# A nanobody against a KTSC domain-containing protein

The target, a KTSC domain-containing protein from a Gammaproteobacteria bacterium: MTIEWTDVDSSNLAAIGYDEEDNSLFVRFNSGQEYVYYDVPVDIFEAFKDAESKGKYLNEHIKGAYGYAKR

The starting nanobody: QVQLQESGGGLVQAGGSLRLSCAASGSTSNINQMGWYRQAPGKEREFVAGITRGGRASYADSVKGRFTISRDNAKNTVYLQMNSLKPEDTAVYYCAVDKLYYSDDPDYADEPNFYWGQGTQVTVSS

This is the structural model for those sequences.
């Protein structure tokens, strides 16, 4: 399973990644910590990747909607 | 400041069941996800199950179909029903919660900041 990471320009996000086989969204923060969000539809990931503010998108559309774990 | 109190661990025969509980107290406003992690001797801590404030549950592949997570938001308490236990499930189980953080910077991503319990031992004998 290979995750393609995309570097992001954000105040505290470093990169995002996605695994289409199990719909897992991966987020790396500038702290170096990584988290996985489960059952995230691919169209949500693509909107996140295209968002003008990725921090705002995560807070508004992802963090409260999907379960997640510290990696 | 959040305090977490786990209970329900113990010794059980393979094939048996246990139910873990974790009550959160103190500064419990804005608790978002509650969940369980475990650490076996000589292994890294691993995710077991989590449940959002809205009730969406997530499970590690190794426990799907055997474990069920639930929560009571009024009591700030999360439960883990563990059925069909195997010796491989032997570990210290840690309760974990994450609180929502609201920043004045609208572009600041809310990084999870987990609070951890002291752990409860689960031992499954063959």
């Amino acid at each position: 399973m290979t995750i393609e990471w995309t570097d992001v320009d954000s105040s505290n996000l470093a990169a995002i990644g996605y695994d289409e086989e199990d719909n897992s969204l991966f987020v790396r923060f500038n702290s170096g910590q990584e988290y996985v969000y489960y059952d995230v539809p691919v169209d949500i990931f693509e909107a996140f990747k295209d968002a003008e503010s990725k921090g705002k998108y995560l807070n508004e559309h992802i963090k409260g909607a999907y379960g997640y774990a510290k990696r | 400041q959040v305090q977490l109190q786990e209970s329900g661990g113990g010794l059980v025969q393979a094939g048996g069941s246990l139910r873990l509980s974790c009550a959160a107290s103190g500064s419990t406003s804005n608790i978002n996800q509650m969940g369980w992690y475990r650490q076996a001797p000589g292994k890294e801590r691993e995710f077991v199950a989590g449940i959002t404030r809205g009730g969406r549950a997530s499970y590690a592949d190794s426990v799907k179909g055997r474990f069920t997570i639930s929560r009571d938001n009024a009591k700030n308490t999360v439960y883990l029903q563990m059925n069909s236990l195997k010796p491989e499930d032997t570990a210290v189980y840690y309760c974990a919660v994450d609180k929502l953080y609201y920043s004045d910077d609208p572009d600041y991503a809310d990084e999870p900041n987990f609070y951890w319990g002291q752990g409860t031992q689960v031992t499954v004998s063959s």

The site spans strands bearing the target's Phe29, Tyr35, Tyr38 and Tyr68, a helix bearing Asn59, and loops bearing Ser11, Asn12 and Lys63. The nanobody meets it mainly through CDR3, with help from CDR1, CDR2 and the framework. Numbering is sequential along each chain, not by an antibody scheme.

All structures and mutation effects here are computed rather than measured. Every mutation is in the binder, and each mutant is compared with the parent sequence, the best design up to that point.

## CDR3 and the neighboring loops

What happens with Leu100→Phe and Tyr108→Leu in CDR3?

Predicted binding is about the same. Phe100 lies against target Lys63 as leucine does, and Leu108 keeps the contact with target Asn12 and the backbone hydrogen bond to Asn59 while adding Ser11. Binder Asp98 loses its salt bridge to target Lys63, with no evident net cost.

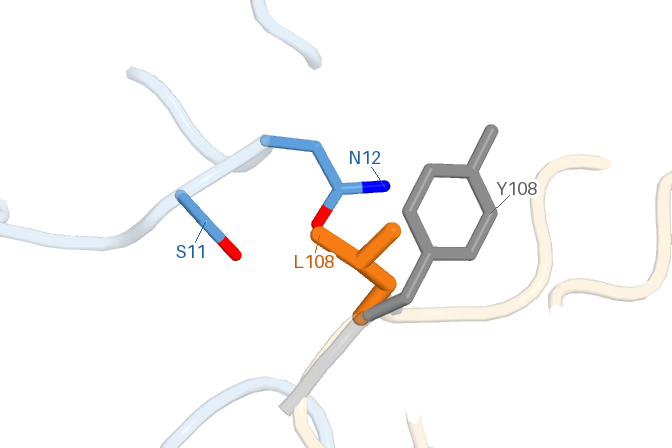
Tyr108→Leu beside target Ser11 and Asn12, with the old side chain gray, the new one orange and target residues blue. The close-ups each come from a single predicted structure, whose polar contacts are dashed; the text counts only contacts that most of the models share.

How do Asp110→Leu and Glu111→Ser fare?

Predicted affinity decreases. In the parent, Asp110 forms a salt bridge with target Lys63, while Glu111 rests on target Phe29 and Tyr35 and hydrogen bonds to Ser31 and Tyr35. The mutant has no reliable modelled pose, so the cost cannot be divided between the two.

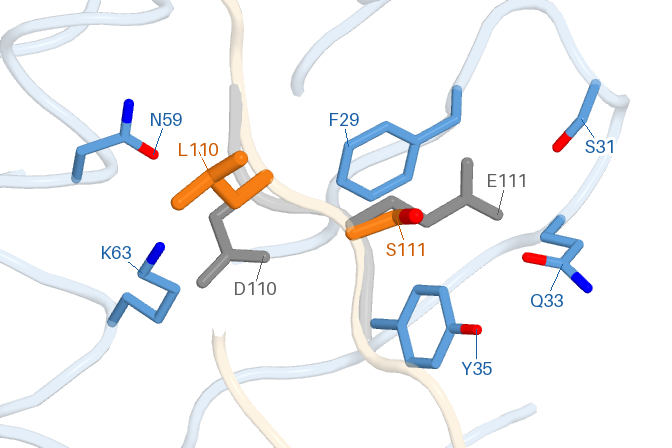
Asp110→Leu and Glu111→Ser with target Phe29, Ser31, Tyr35, Asn59 and Lys63.

What about Gln33→Val in CDR1 with Glu111→Ile?

Predicted binding holds steady. Val33 still touches target Tyr68 but cannot hydrogen bond to its backbone. Ile111 keeps only target Phe29, giving up both of glutamate's hydrogen bonds. Nonpolar contact may compensate in this combination.

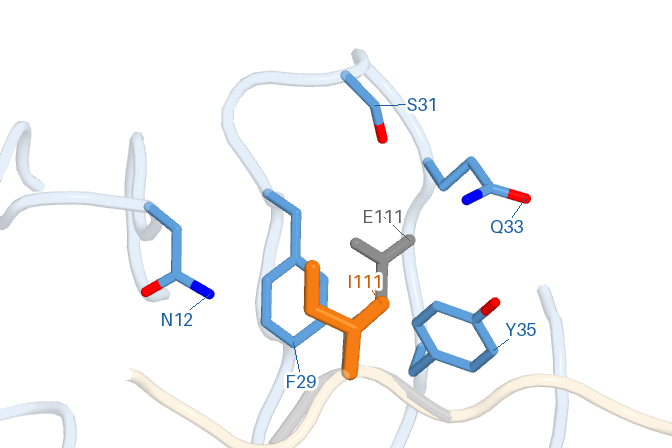
Glu111→Ile near target Phe29, Ser31 and Tyr35.

What follows from Asp107→Asn and Glu111→Tyr?

Predicted binding is weaker, and the docking is uncertain. The parent's Asp107 hydrogen bonds to target Ser53 and, through its backbone, Ser11. Removing its charge could matter, as could fitting a bulky ring at 111 beside target Phe29 and Tyr35.

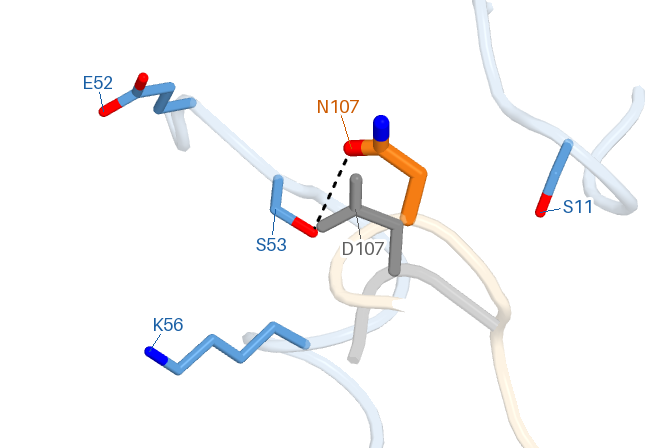
Asp107→Asn near target Ser11, Ser53 and Lys56.

How does Thr52→Ser in CDR2 combine with Glu111→Asp?

The pair lowers predicted affinity and leaves no dependable pose. Thr52 only grazes target Gly67 and Tyr66, which makes position 111 the likelier cause. Aspartate keeps the charge but may be too short to cover target Phe29.

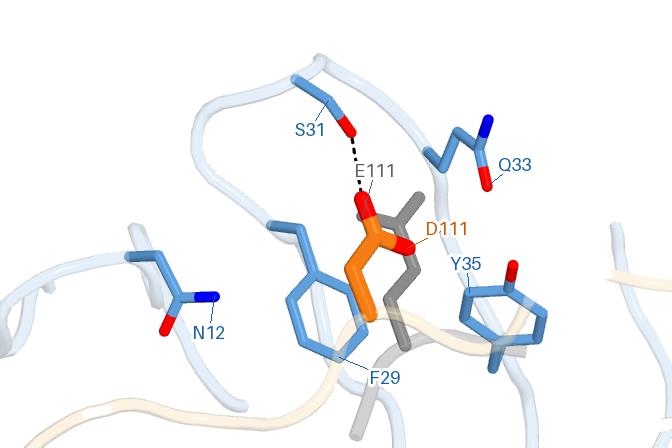
Glu111→Asp near target Phe29, Ser31 and Tyr35.

## Around the target's Asn12, Asn59 and Lys63

What do Asp98→Trp and Asp110→Thr do?

Predicted affinity decreases. Both of these CDR3 aspartates form salt bridges with target Lys63 in the parent, and Asp98 also hydrogen bonds to target Tyr68. The mutant cannot be placed with confidence. Losing both acids, or crowding from tryptophan, may be responsible.

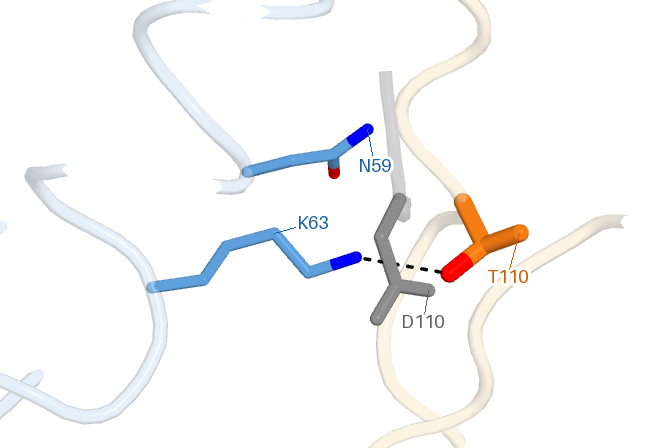
Asp110→Thr beside target Asn59 and Lys63.

And Asp98→Glu with Tyr108→Leu?

Predicted binding is weaker, again without a settled pose. Leu108 is tolerated alongside Phe100, so suspicion falls on Glu98. Its extra methylene may misplace the carboxylate relative to target Tyr68 and Lys63.

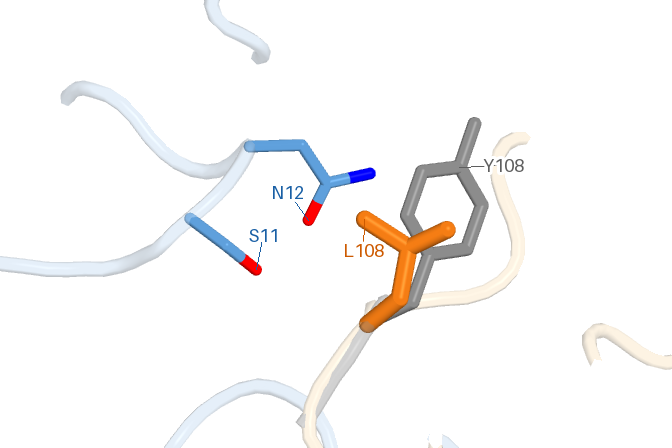
Tyr108→Leu beside target Ser11 and Asn12.

What is the effect of Asp107→Glu and Tyr108→Gln?

Predicted affinity is essentially unchanged. Glu107 rests against target Ser53 in place of aspartate's hydrogen bonds. Gln108 preserves the contact with target Asn12 and the backbone bond to Asn59, suggesting that neither needs a ring.

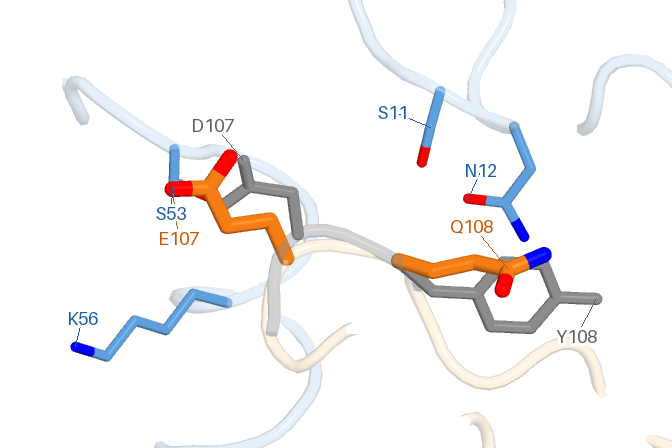
Asp107→Glu and Tyr108→Gln with target Ser11, Asn12, Ser53 and Lys56.

What comes of Lys99→Leu and Asp110→Gln?

Predicted binding is stronger, and this mutant becomes the parent sequence. Lys99 only brushes target Lys63, and Leu99 makes no lasting contact. Gln110 gives up the salt bridge but lies against both target Asn59 and Lys63, keeping its backbone bond to Asn59.

Nearby, binder Pro106 gains a backbone hydrogen bond to target Asn59 and Tyr108 gains a hydrogen bond to Asn12, while binder Asp107 and Pro112 each lose a backbone bond. The gain may come from a better seated loop or from removing a positive charge near target Lys63; neither mutation is tested alone.

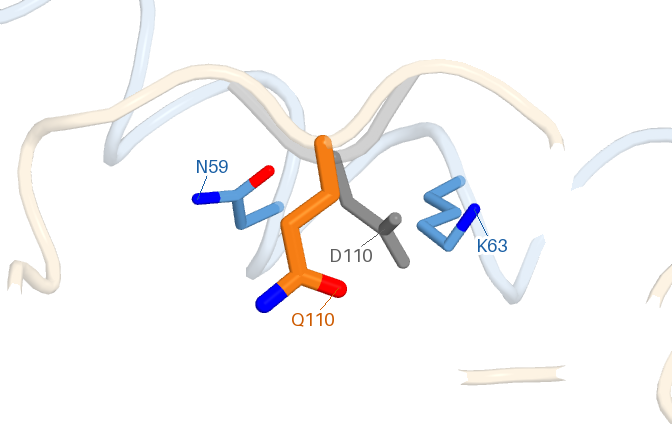
Asp110→Gln beside target Asn59 and Lys63.

How does this parent respond to Asp107→Asn and Tyr108→Asn?

Its predicted affinity decreases. Asn107 retains the hydrogen bond to target Ser53, but Asn108 shifts from target Asn12 to Ser11. The lost Asn12 contact may matter, as may the missing negative charge near target Lys56.

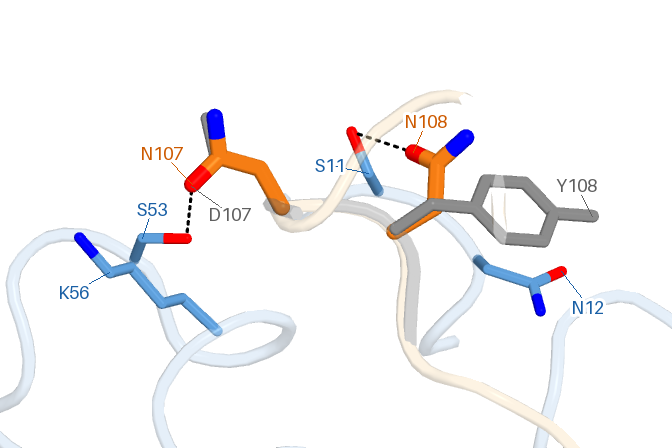
Tyr108→Asn and Asp107→Asn with target Ser11, Asn12, Ser53 and Lys56.

What happens with Pro106→Glu and Gln110→Asp?

Predicted binding is weaker. Glu106 forms a salt bridge with target Lys56, and Asp110 restores the one with Lys63. However, the backbone bond from 106 to target Asn59 disappears, as do the bonds from binder Tyr108 to target Asn12 and binder Ala109 to target Ser11. Exposed salt bridges seem a poor trade for this network.

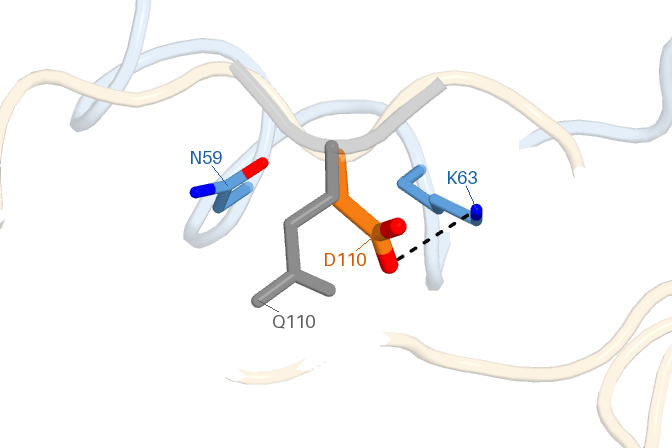
Gln110→Asp beside target Asn59 and Lys63.

## The target's strands and the Ser53 edge

How do Asp98→Phe and Phe114→Trp fare in CDR3?

Predicted affinity decreases sharply, and no credible pose emerges. In the parent, both positions touch target Tyr68, and Phe114 also touches Lys70. Two enlarged side chains may crowd this spot, and phenylalanine cannot reproduce Asp98's polar contacts.

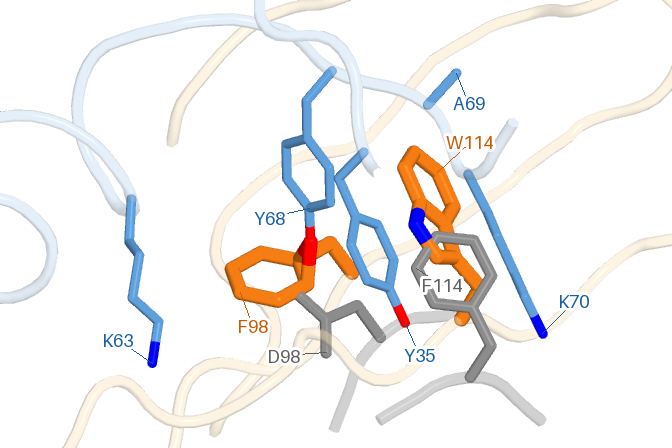
Asp98→Phe and Phe114→Trp with target Lys63, Tyr68 and Lys70.

What about Asp107→Tyr and Tyr108→Phe?

Predicted binding is weaker. Tyr107 lies against target Ser53 and Lys56 but loses the Ser53 hydrogen bond. Phe108 still touches target Asn12, without a hydroxyl to bond to it. Binder Asn32 and Arg56 also lose hydrogen bonds, so the added nonpolar surface apparently falls short of compensating.

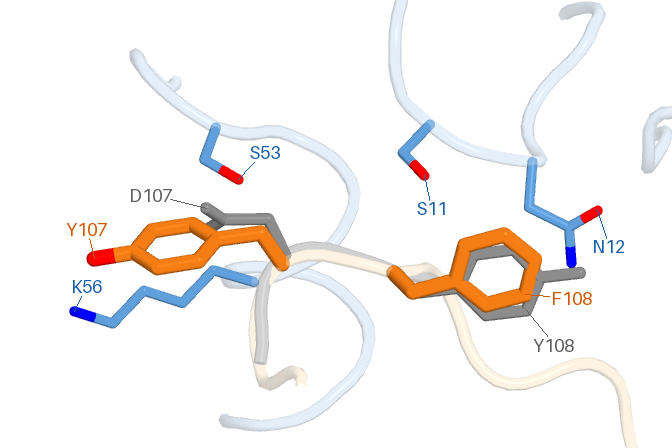
Asp107→Tyr and Tyr108→Phe with target Asn12, Ser53 and Lys56.

What do Ser58→Ile in CDR2 and Phe114→Leu do?

Predicted affinity increases, and both mutations pass into the new parent sequence. Ser58 touches only target Tyr38, whereas Ile58 also reaches Gly67 and Tyr68. Leu114 keeps target Lys70 but leaves Tyr68, and binder Asn32 loses its hydrogen bond to that tyrosine. A branched hydrocarbon against aromatic rings plausibly explains the gain, though Leu114 may share the credit.

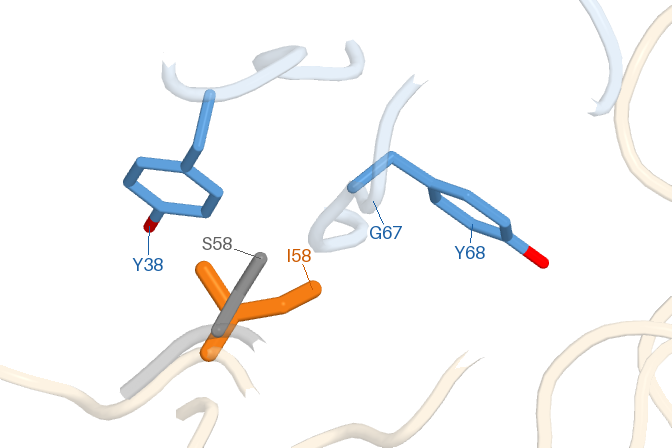
Ser58→Ile beside target Tyr38, Gly67 and Tyr68.

What follows from Gln33→Ile and Glu111→Ile?

Predicted binding is much weaker, with no trustworthy pose. Isoleucine cannot make binder Gln33's hydrogen bond to the target Tyr68 backbone, or Glu111's to target Ser31 and Tyr35. Yet the similar Val33 and Ile111 pair is tolerated in the starting sequence. The larger residue at 33 or the changed parent may account for this; the contacts do not say which.

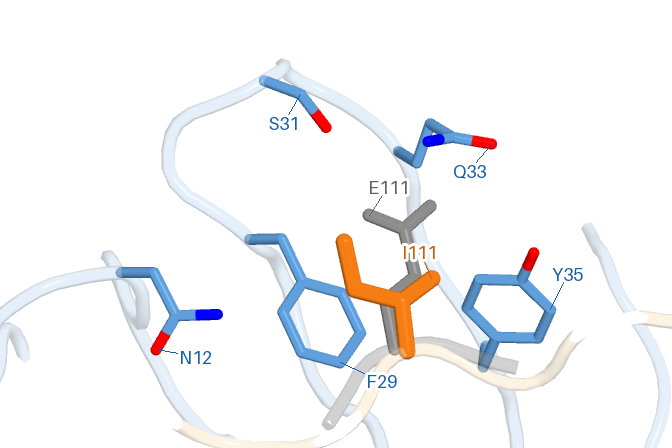
Glu111→Ile near target Phe29, Ser31 and Tyr35.

What is the effect of Asp107→Glu and Leu114→Met?

Predicted affinity barely moves. Glu107 again trades the hydrogen bond to target Ser53 for simple contact while keeping the charge. Met114 reaches target Tyr68 as well as Lys70, but binder Ile58 loses its own hold on that tyrosine.

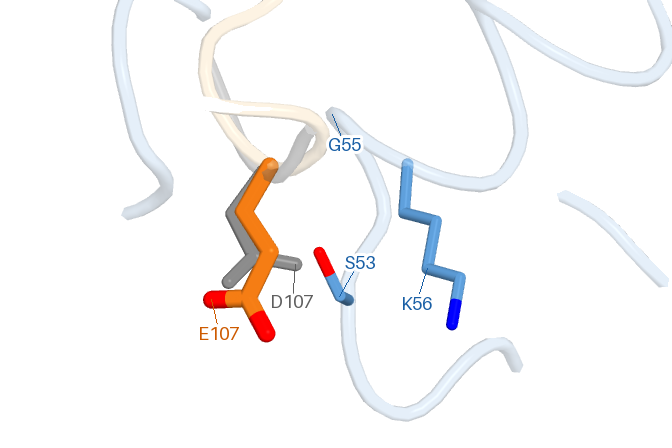
Asp107→Glu near target Ser53, Gly55 and Lys56.

And Arg56→Asn in CDR2 with Leu114→Ile?

Predicted binding stays level. Arg56 only skims target Asp39 in this parent, so little is lost when Asn56 makes no stable contact. Ile114 adds target Tyr68 to Lys70 without apparent benefit, suggesting that several nonpolar shapes fit here.

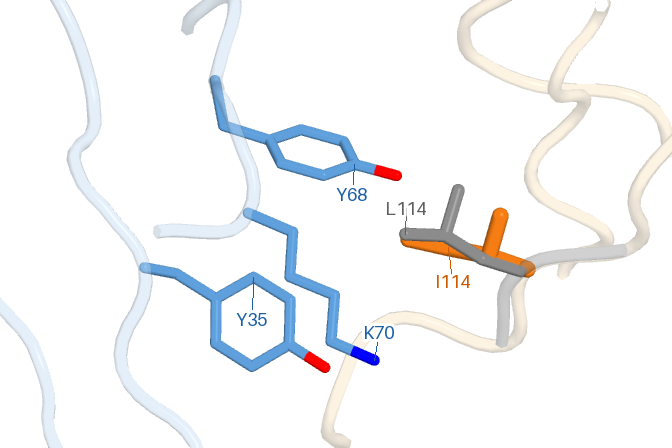
Leu114→Ile near target Tyr35, Tyr68 and Lys70.

How do Gln33→Val and Asp107→Gln fare?

Predicted affinity decreases. Val33 loses the hydrogen bond to the target Tyr68 backbone, and Gln107 only brushes target Ser53 and its surroundings. Binder Ile58 also leaves target Tyr68. A new salt bridge from binder Arg56 to target Asp39 apparently does not offset these losses.

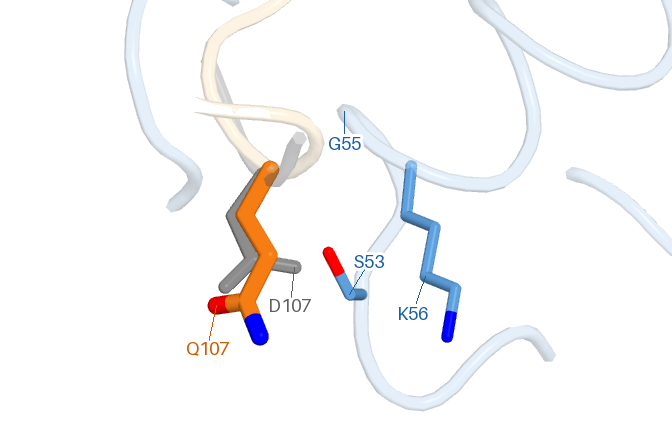
Asp107→Gln near target Ser53, Gly55 and Lys56.

What comes of Ile58→Gln and Pro112→Ala?

Predicted binding is weaker. Gln58 keeps only target Tyr38, dropping Gly67 and Tyr68. Ala112 gains a backbone bond to target Tyr35 but no longer reaches Phe29, and binder residues 108, 109 and 111 each lose a hydrogen bond. Less nonpolar contact and a looser CDR3 are both plausible causes.

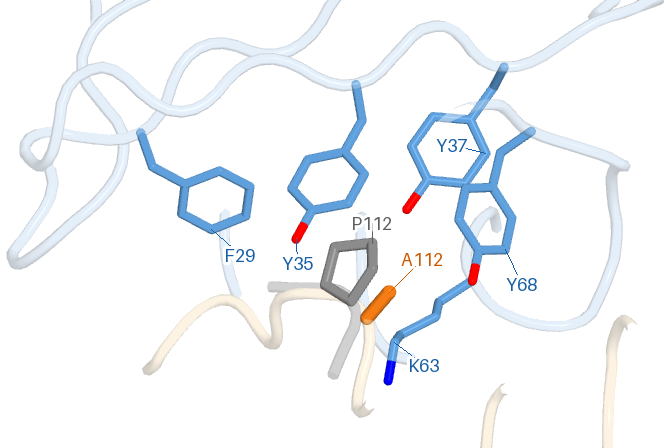
Pro112→Ala among target Phe29, Tyr35 and Tyr68.

## The whole interface

The best design carries Ser58→Ile, Lys99→Leu, Asp110→Gln and Phe114→Leu, and its predicted binding is far stronger than that of the starting nanobody.

Its sequence: QVQLQESGGGLVQAGGSLRLSCAASGSTSNINQMGWYRQAPGKEREFVAGITRGGRAIYADSVKGRFTISRDNAKNTVYLQMNSLKPEDTAVYYCAVDLLYYSDDPDYAQEPNLYWGQGTQVTVSS

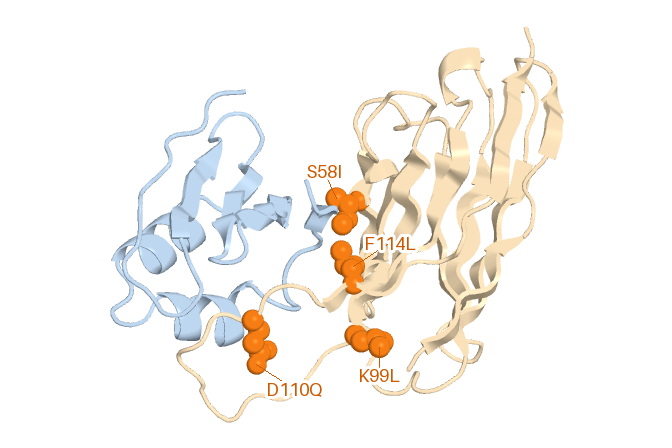
The final complex, with the target pale blue, the binder pale orange and the side chains that differ from the start as orange spheres.

What does this target want from a binder?

The predictions favor nonpolar cover for its aromatic strands: Ile58 against target Tyr38 and Tyr68, and Pro112 against target Phe29, Tyr35 and Tyr68. Leucine, isoleucine or methionine suits binder position 114, beside target Lys70.

They also favor a hydrogen-bonded CDR3, with backbone bonds from residues 106, 108 and 110 to target Asn59, and from Ala109 to target Ser11 and Asn12. The preferred side chains are neutral Gln110, paired with Leu99, an acid at 107, and Tyr108 bonding to target Asn12. Asp98 and binder Gln33 hold target Tyr68, while Glu111 bonds to target Ser31 and Tyr35.

Because every mutant changes two residues, the warnings are inferences. Predicted binding weakens whenever Asp98 is replaced or position 107 loses its charge, and usually when Glu111 changes. The predictions also discourage large rings at 98 and 114 together, and salt bridges gained at the expense of the CDR3 hydrogen bonds.